User: The target is UPF0102 protein C814_00649.

Target sequence: MATTRQRGALGEAFACARLLEDGYRILERNWRSGKSEIDLIAQKGNVIAFIEVKTRAQDGWCTPSQALARSQQRRIILAAVAYLRGKGIYNTGMFQPRFDLFEVVTACAGSPEVVRYRHLTSAYDTEGFDVFI

Starting nanobody: QVQLQESGGGLVQAGGSLRLSCTTSGRTSGIFLLSWFRQAPGEEREFVGAIDLEVDIAYYADSVKGRFTISRDNAKNTFYLQMNSLKTEDTAVYYCAAVVLDPDHPRTTYQYWGQGTQVTVSS

Predicted starting complex, target first:
């Protein structure tokens, strides 16, 4: 039986493979800034996507499409600013930050078989969080 | 840094099989994703499959699913692409690639590529 961490890792592995197939370069996996963690950071052209991966098993059936709580969105946005500052590219105009949600549904707990997925680009932005990015 | 070297390419008849190898060397401990890509003349590089080393699970493009298998031998620092039921449209240069976390700079990733190996499938 898969643990919560194992299910998260399976979903992240699937998302990485799909992102590679879609022409992204994987910059980070499970990148941390203070108490916050960004599941995946990926780049395609001038876009840097900060991606949250939500994974669940089909056998407890309900849709995985869940809006991130605003507090979680805020933490991810602040972590993204920290990432961009650390790379020396914050507010340089060279890259377009984007905040995505990647939804993964597996056939059952611990199964690597994905029965459904959705990559929601631009799932949220900085509007309403007094943060410039 | 990481070096990758593909081998095992060649000429094979349609319906046949071939196994590609990708040998990794250098600072391999930070590799978390290994992948195979291919490129036919005049086309963009196409994803074939990848193996995630945290969960040890491989994923494949739809065009090769069921025919190709990725496996690895950690003792030899070698990863394989077993290609079965080959078709003429599988003809391409095949590349191994690695995504690596630099242990000295944990917020930095690198993507490294091999030189490629030619696979030609004749009818």
């Amino acid at each position: 039986m898969a643990t919560t961490r194992q299910r998260g890792a399976l979903g992240e592995a699937f998302a990485c493979a799909r992102l590679l197939e879609d022409g992204y370069r994987i910059l980070e996996r499970n990148w941390r800034s203070g108490k916050s963690e960004i599941d995946l950071i990926a780049q395609k052209g001038n876009v840097i996507a900060f991606i949250e991966v939500k994974t669940r098993a089909q056998d407890g059936w309900c849709t995985p499409s869940q809006a991130l709580a605003r507090s979680q969105q805020r933490r991810i946005i602040l972590a993204a600013v920290a990432y961009l500052r650390g790379k020396g590219i914050y507010n340089t105009g060279m890259f377009q930050p984007r905040f995505d949600l990647f939804e993964v549904v597996t056939a059952c707990a611990g199964s690597p078989e994905v029965v459904r997925y959705r990559h929601l680009t631009s799932a949220y932005d900085t509007e309403g969080f007094d943060v410039f990015i | 840094q990481v070096q990758l070297q593909e081998s095992g390419g060649g000429l094979v008849q349609a319906g046949g099989s071939l196994r590609l190898s990708c040998t990794t060397s250098g600072r391999t401990s930070g590799i978390f994703l290994l992948s195979w890509f291919r490129q036919a003349p005049g086309e963009e590089r196409e994803f074939v499959g990848a193996i995630d080393l945290e969960v040890d699970i491989a994923y494949y493009a739809d065009s090769v699913k069921g025919r190709f298998t990725i496996s690895r031998d950690n003792a030899k620092n070698t990863f394989y692409l077993q290609m079965n039921s080959l078709k003429t449209e599988d003809t391409a240069v095949y590349y191994c690639a690695a995504v690596v976390l630099d242990p000295d700079h944990p917020r930095t990733t690198y993507q490294y590529w091999g030189q490629g190996t030619q696979v030609t499938v004749s009818s």

Reply: All structures and effects on binding here are predictions from computer models, not measurements.

User: Numbering each chain sequentially, what does R107->K do? The binder's R107, in CDR3, rests against target W31.

Reply: Predicted binding is weaker, so the starting design remains the incumbent. The variant cannot be placed reliably on the target. Lysine keeps the positive charge, so it may be arginine's flat guanidinium group, which can stack on tryptophan, that is missed.

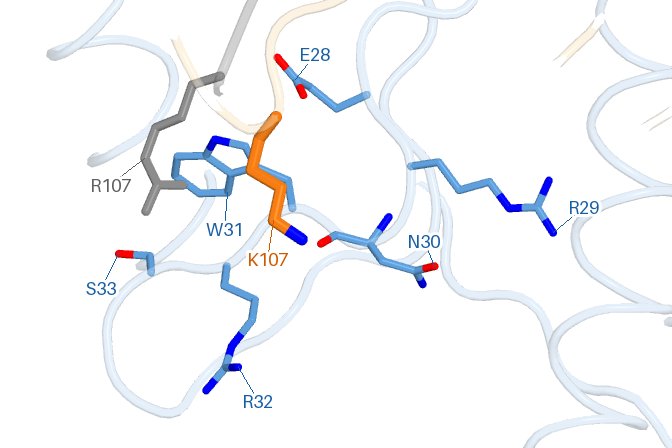
R107->K overlaid on the earlier pose near target E28 through S33, with the old side chain gray, the new one orange and target residues blue. Each close-up shows one of several predicted models, with close polar atoms joined by dashes; a bond that most other predictions lack is treated as absent in the text.

User: In CDR2, D52 touches target A13 and forms a salt bridge with target R29. What about D52->E?

Reply: This variant is expected to be a weaker binder and is set aside. Its position on the target is uncertain. The charge is unchanged, so perhaps the longer side chain fits poorly between target A13 and R29.

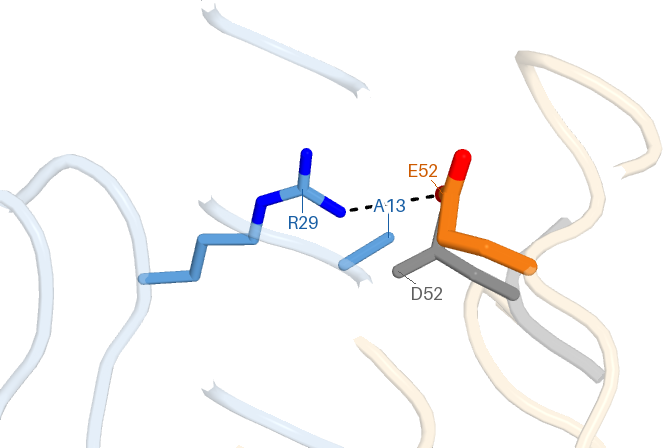
D52->E beside target A13 and R29.

User: And T109->V? This CDR3 threonine hydrogen-bonds to the backbone of target I26 and L27 and leans on L27.

Reply: Predicted binding is weaker than the incumbent's, and no dependable bound arrangement emerges. Valine has nearly threonine's shape but no hydroxyl, which suggests that hydrogen bonding to this target strand matters.

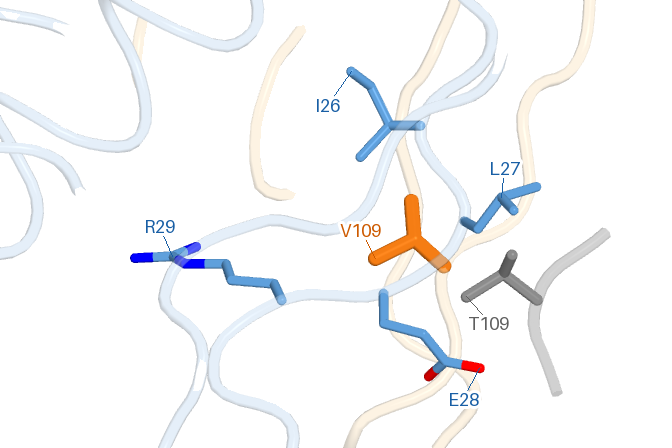
T109->V alongside target I26, L27, E28 and R29.

User: What happens with R107->S, replacing the arginine that lies against target W31?

Reply: Predicted binding is much stronger, and this variant becomes the incumbent. S107 still touches target W31, hydrogen-bonds to target E28 and pairs its backbone with that of target R29. Binder T108 also gains a hydrogen bond to E28, and binder T109 a backbone-to-backbone bond with target L27. The small serine probably lets CDR3 settle along the target strand. That appears to outweigh losing T109's packing against L27 and the salt bridge from binder D52 to R29.

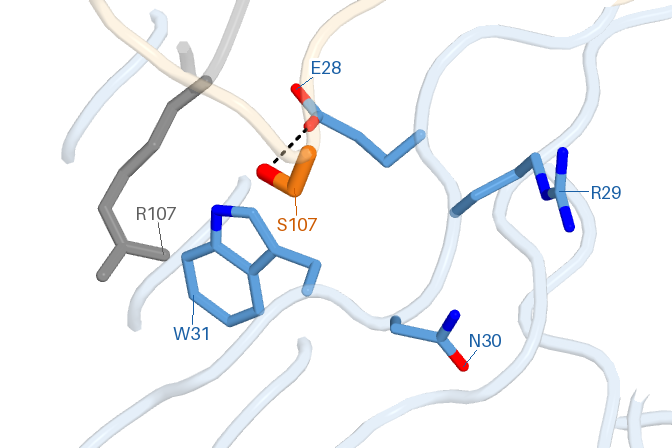
R107->S with target E28, R29, N30 and W31, the old binder overlaid on the new pose.

User: S107 now bonds to target E28 and R29 and touches W31. How does S107->Q compare?

Reply: It is expected to be a much weaker binder, so serine stays. Q107 only grazes target E28 and W31, and the hydrogen bonds are gone. Glutamine is polar too, but seems too long to bond from the same place.

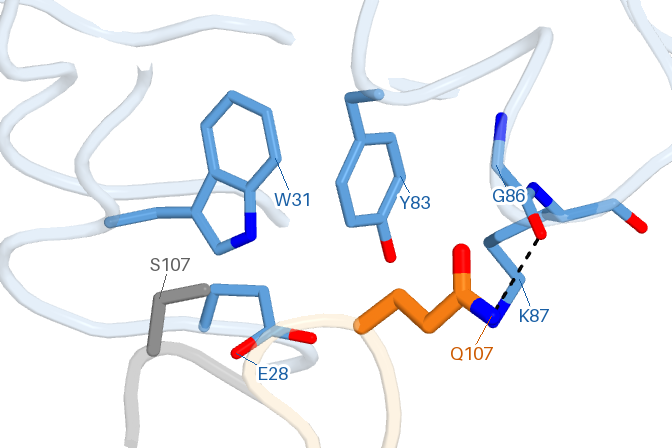
S107->Q with target E28, W31, Y83, G86 and K87, the old binder overlaid on the new pose.

User: What about S107->W, at that same contact with target E28, R29 and W31?

Reply: Predicted binding is far weaker than with serine. W107 keeps the backbone bond to target R29 and the contact with W31, but not the hydrogen bond to E28. Binder T109 regains its packing against target L27, while binder V55 leaves target L10. A large ring apparently cannot substitute for a compact hydroxyl here.

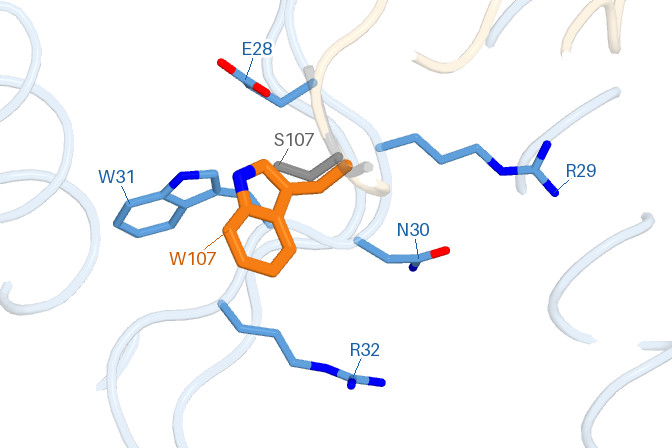
S107->W near target E28 through R32.

User: Y59 in CDR2 lies across target A13, F14 and A17. What does Y59->I do?

Reply: The variant is predicted to be a much weaker binder and is dropped. I59 reaches target A13 and F14 but not A17. Binder F47 moves from target L20 to A17, binder F37 picks up L20, and binder V55 loses target L10. Tyrosine's broad ring probably covers this helix face better than a shorter, branched chain.

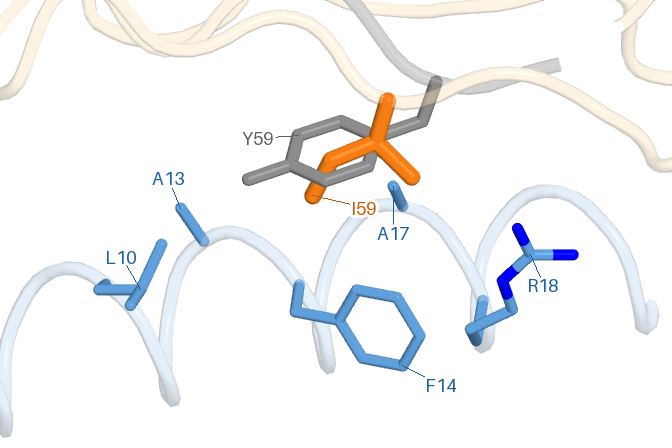
Y59->I against target L10, A13, F14, A17 and R18.

User: How does T108->Y fare? This CDR3 threonine hydrogen-bonds to target E28 through both backbone and side chain.

Reply: Predicted binding is much weaker, so T108 is retained. The variant has no trustworthy placement. Tyrosine carries its hydroxyl at the far end of a bulky ring, likely too distant to reproduce threonine's bond.

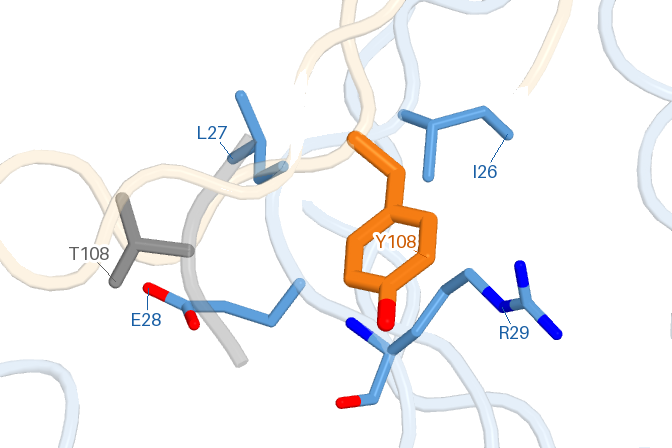
T108->Y overlaid on the earlier pose beside target I26 through R29.

User: In CDR1, F32 sits against target R29. What comes of F32->H?

Reply: A far weaker binder is expected, and the incumbent stands. H32 still touches target R29 and even adds a hydrogen bond to it, so the contacts do not explain the result. Possibly the site prefers a larger, less polar ring.

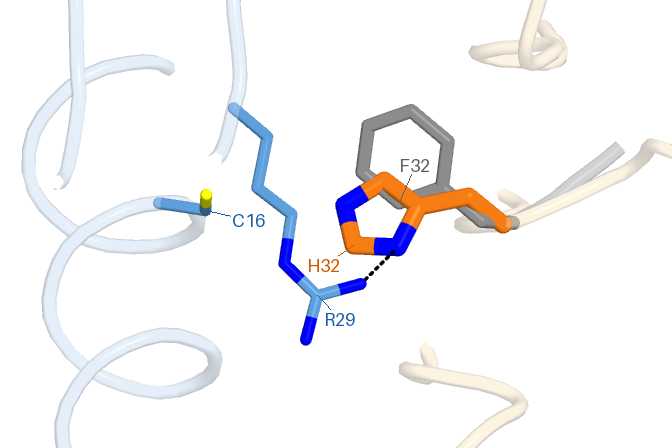
F32->H with target C16 and R29.

User: And I57->V, where CDR2 meets P112 in a target loop?

Reply: Predicted binding is much weaker, so isoleucine stays. V57 still meets target P112, but other contacts rearrange. Binder E54 loses its salt bridge with target R29, and binder V55 and Y59 lose target A13's helix contacts at A9 and A13, respectively. Binder F32 and L33 gain target C16, and L33 also gains target A17. Isoleucine's extra carbon may help hold CDR2 in position.

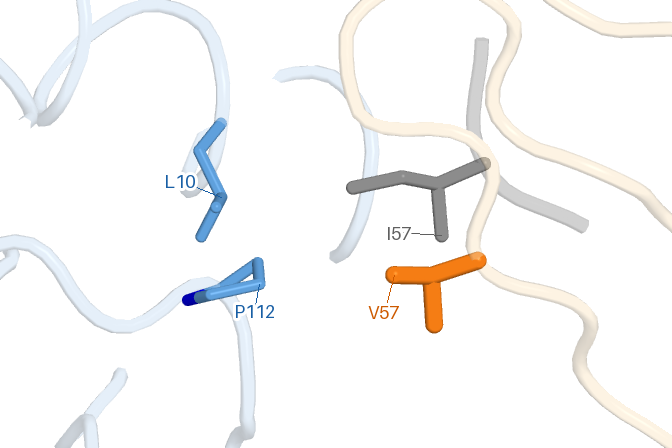
I57->V near target L10 and P112.

User: L33 in CDR1 only brushes target C16 and L20. What about L33->R?

Reply: This is expected to be a much weaker binder and is not carried forward. No reliable complex is predicted. A long, charged side chain is probably hard to accommodate against this nonpolar patch, however lightly leucine touches it.

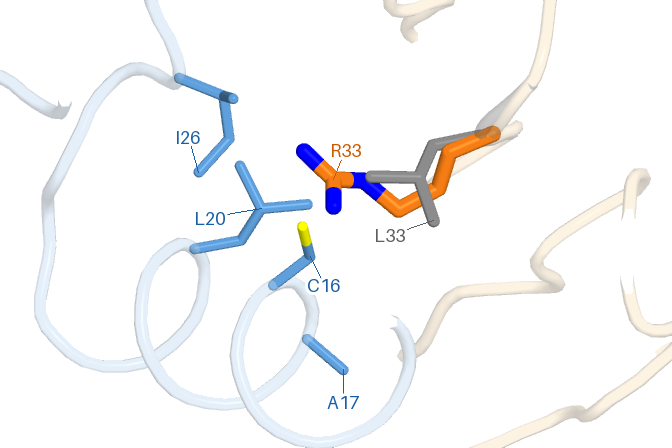
L33->R overlaid on the earlier pose among target C16, A17, L20 and I26.

User: In the incumbent, T109 hydrogen-bonds to the backbone of target I26 and pairs backbones with target L27. What does T109->I do?

Reply: Predicted binding is far weaker, leaving threonine in place. The variant's contacts cannot be read with confidence. Like valine, isoleucine keeps the branching and lacks the hydroxyl, again pointing to the side-chain hydrogen bond.

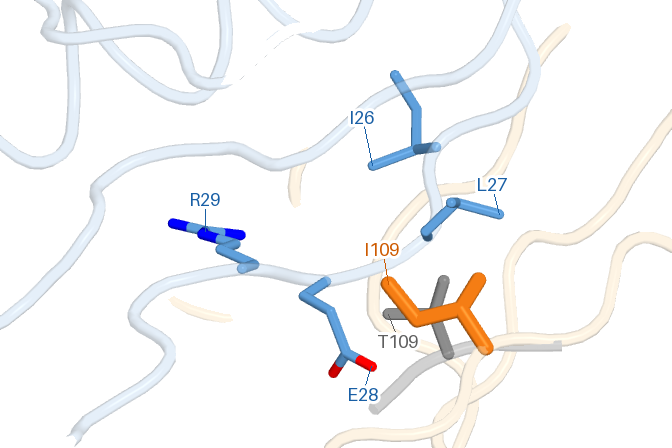
T109->I alongside target I26 through R29.

User: How about F32->W, changing the CDR1 ring that rests on target R29?

Reply: Predicted binding is stronger, and this variant, which also carries R107->S, becomes the incumbent. W32 keeps target R29 and extends to E12, A13 and C16 on the target helix. The binder shifts: its L33 gains target C16 and A17, its F37 takes over target L20 from its F47, and its V55 leaves target A9 and L10. The larger ring plausibly bridges helix and strand, consistent with the smaller histidine faring poorly.

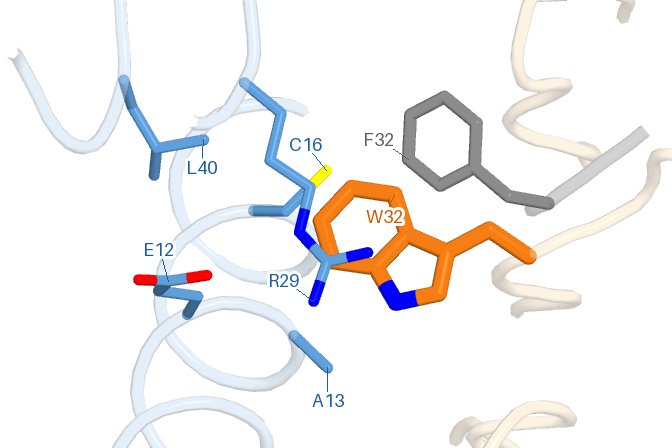
F32->W among target E12, A13, C16, R29 and L40.

User: V99 in CDR3 touches target C16. What is the effect of V99->L?

Reply: The variant is expected to be a much weaker binder, so valine is kept. L99 contacts target I26 instead of C16, and binder L101 gains target R29. Along the helix, binder L33 loses target A17, binder F37 loses target E21, and binder R45 loses its hydrogen bond to the backbone of target L20. The longer side chain may push the binder off that helix.

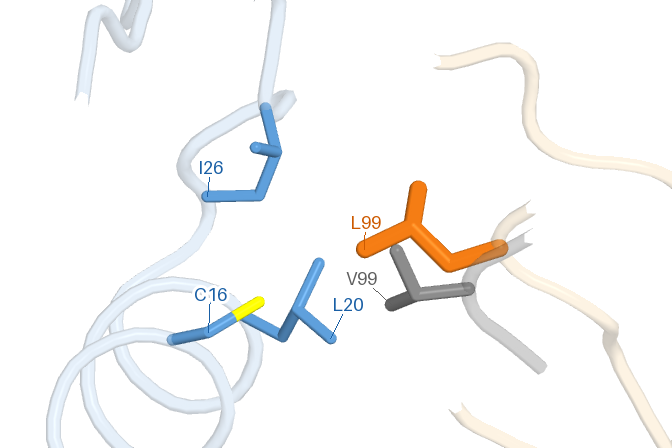
V99->L with target C16, L20 and I26.

User: And S107->L? The serine still bonds to target E28 and R29 and touches W31.

Reply: Predicted binding is much weaker, and the incumbent is unchanged. L107 touches target W31 and its backbone hydrogen-bonds to target K87, but the bonds to E28 and R29 disappear. As with the other larger residues here, the likely problem is a poorer fit along the strand.

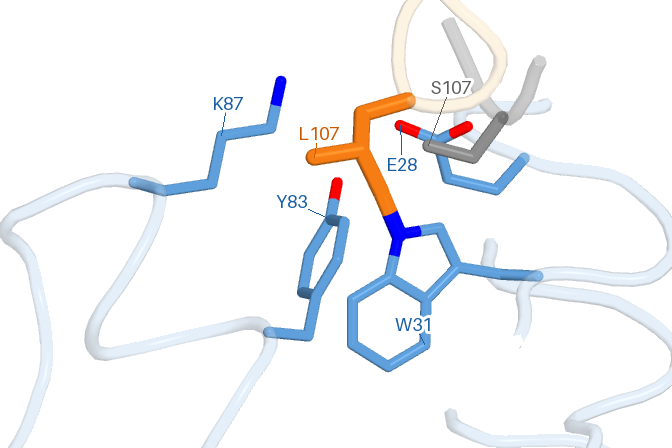
S107->L with target E28, W31, Y83 and K87, the old binder overlaid on the new pose.

User: Which design is best overall?

Reply: It is F32->W + R107->S, whose predicted binding is much stronger than the starting design's.

Its sequence: QVQLQESGGGLVQAGGSLRLSCTTSGRTSGIWLLSWFRQAPGEEREFVGAIDLEVDIAYYADSVKGRFTISRDNAKNTFYLQMNSLKTEDTAVYYCAAVVLDPDHPSTTYQYWGQGTQVTVSS

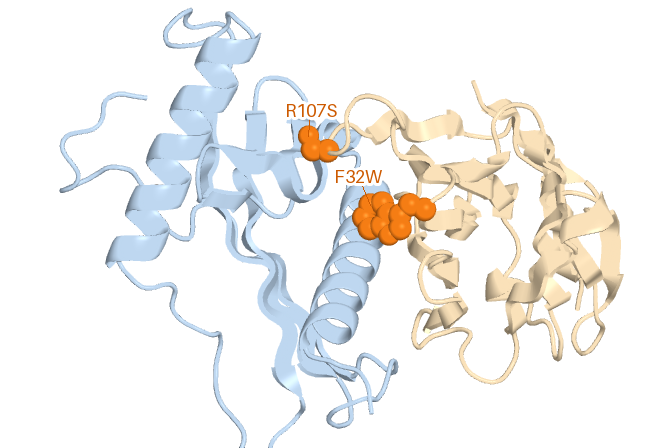
The whole final complex, with the target pale blue, the binder pale orange and the side chains from F32->W + R107->S as orange spheres.

User: What does this target want from a binder?

Reply: The predictions favor small hydroxyl-bearing residues along the target strand from I26 to W31: serine at binder position 107 and threonines at 108 and 109, bonding through both side chains and backbone.

Against the target helix and nearby loop, they favor closely fitted hydrophobic groups. That means large aromatics at binder W32 and Y59, and aliphatic chains of the existing size at L33, I57 and V99. Framework F37, R45, F47 and W113 cover target A17 to E21, and binder E54 forms a salt bridge with target R29, though no variant tests these positions directly.

The predictions argue against bulk at binder positions 107 and 108, removing the hydroxyl at 109, a positive charge at 33, a small polar ring at 32 and losing the ring at 59. Even a one-carbon change at 52, 57 or 99 can make predicted binding weaker.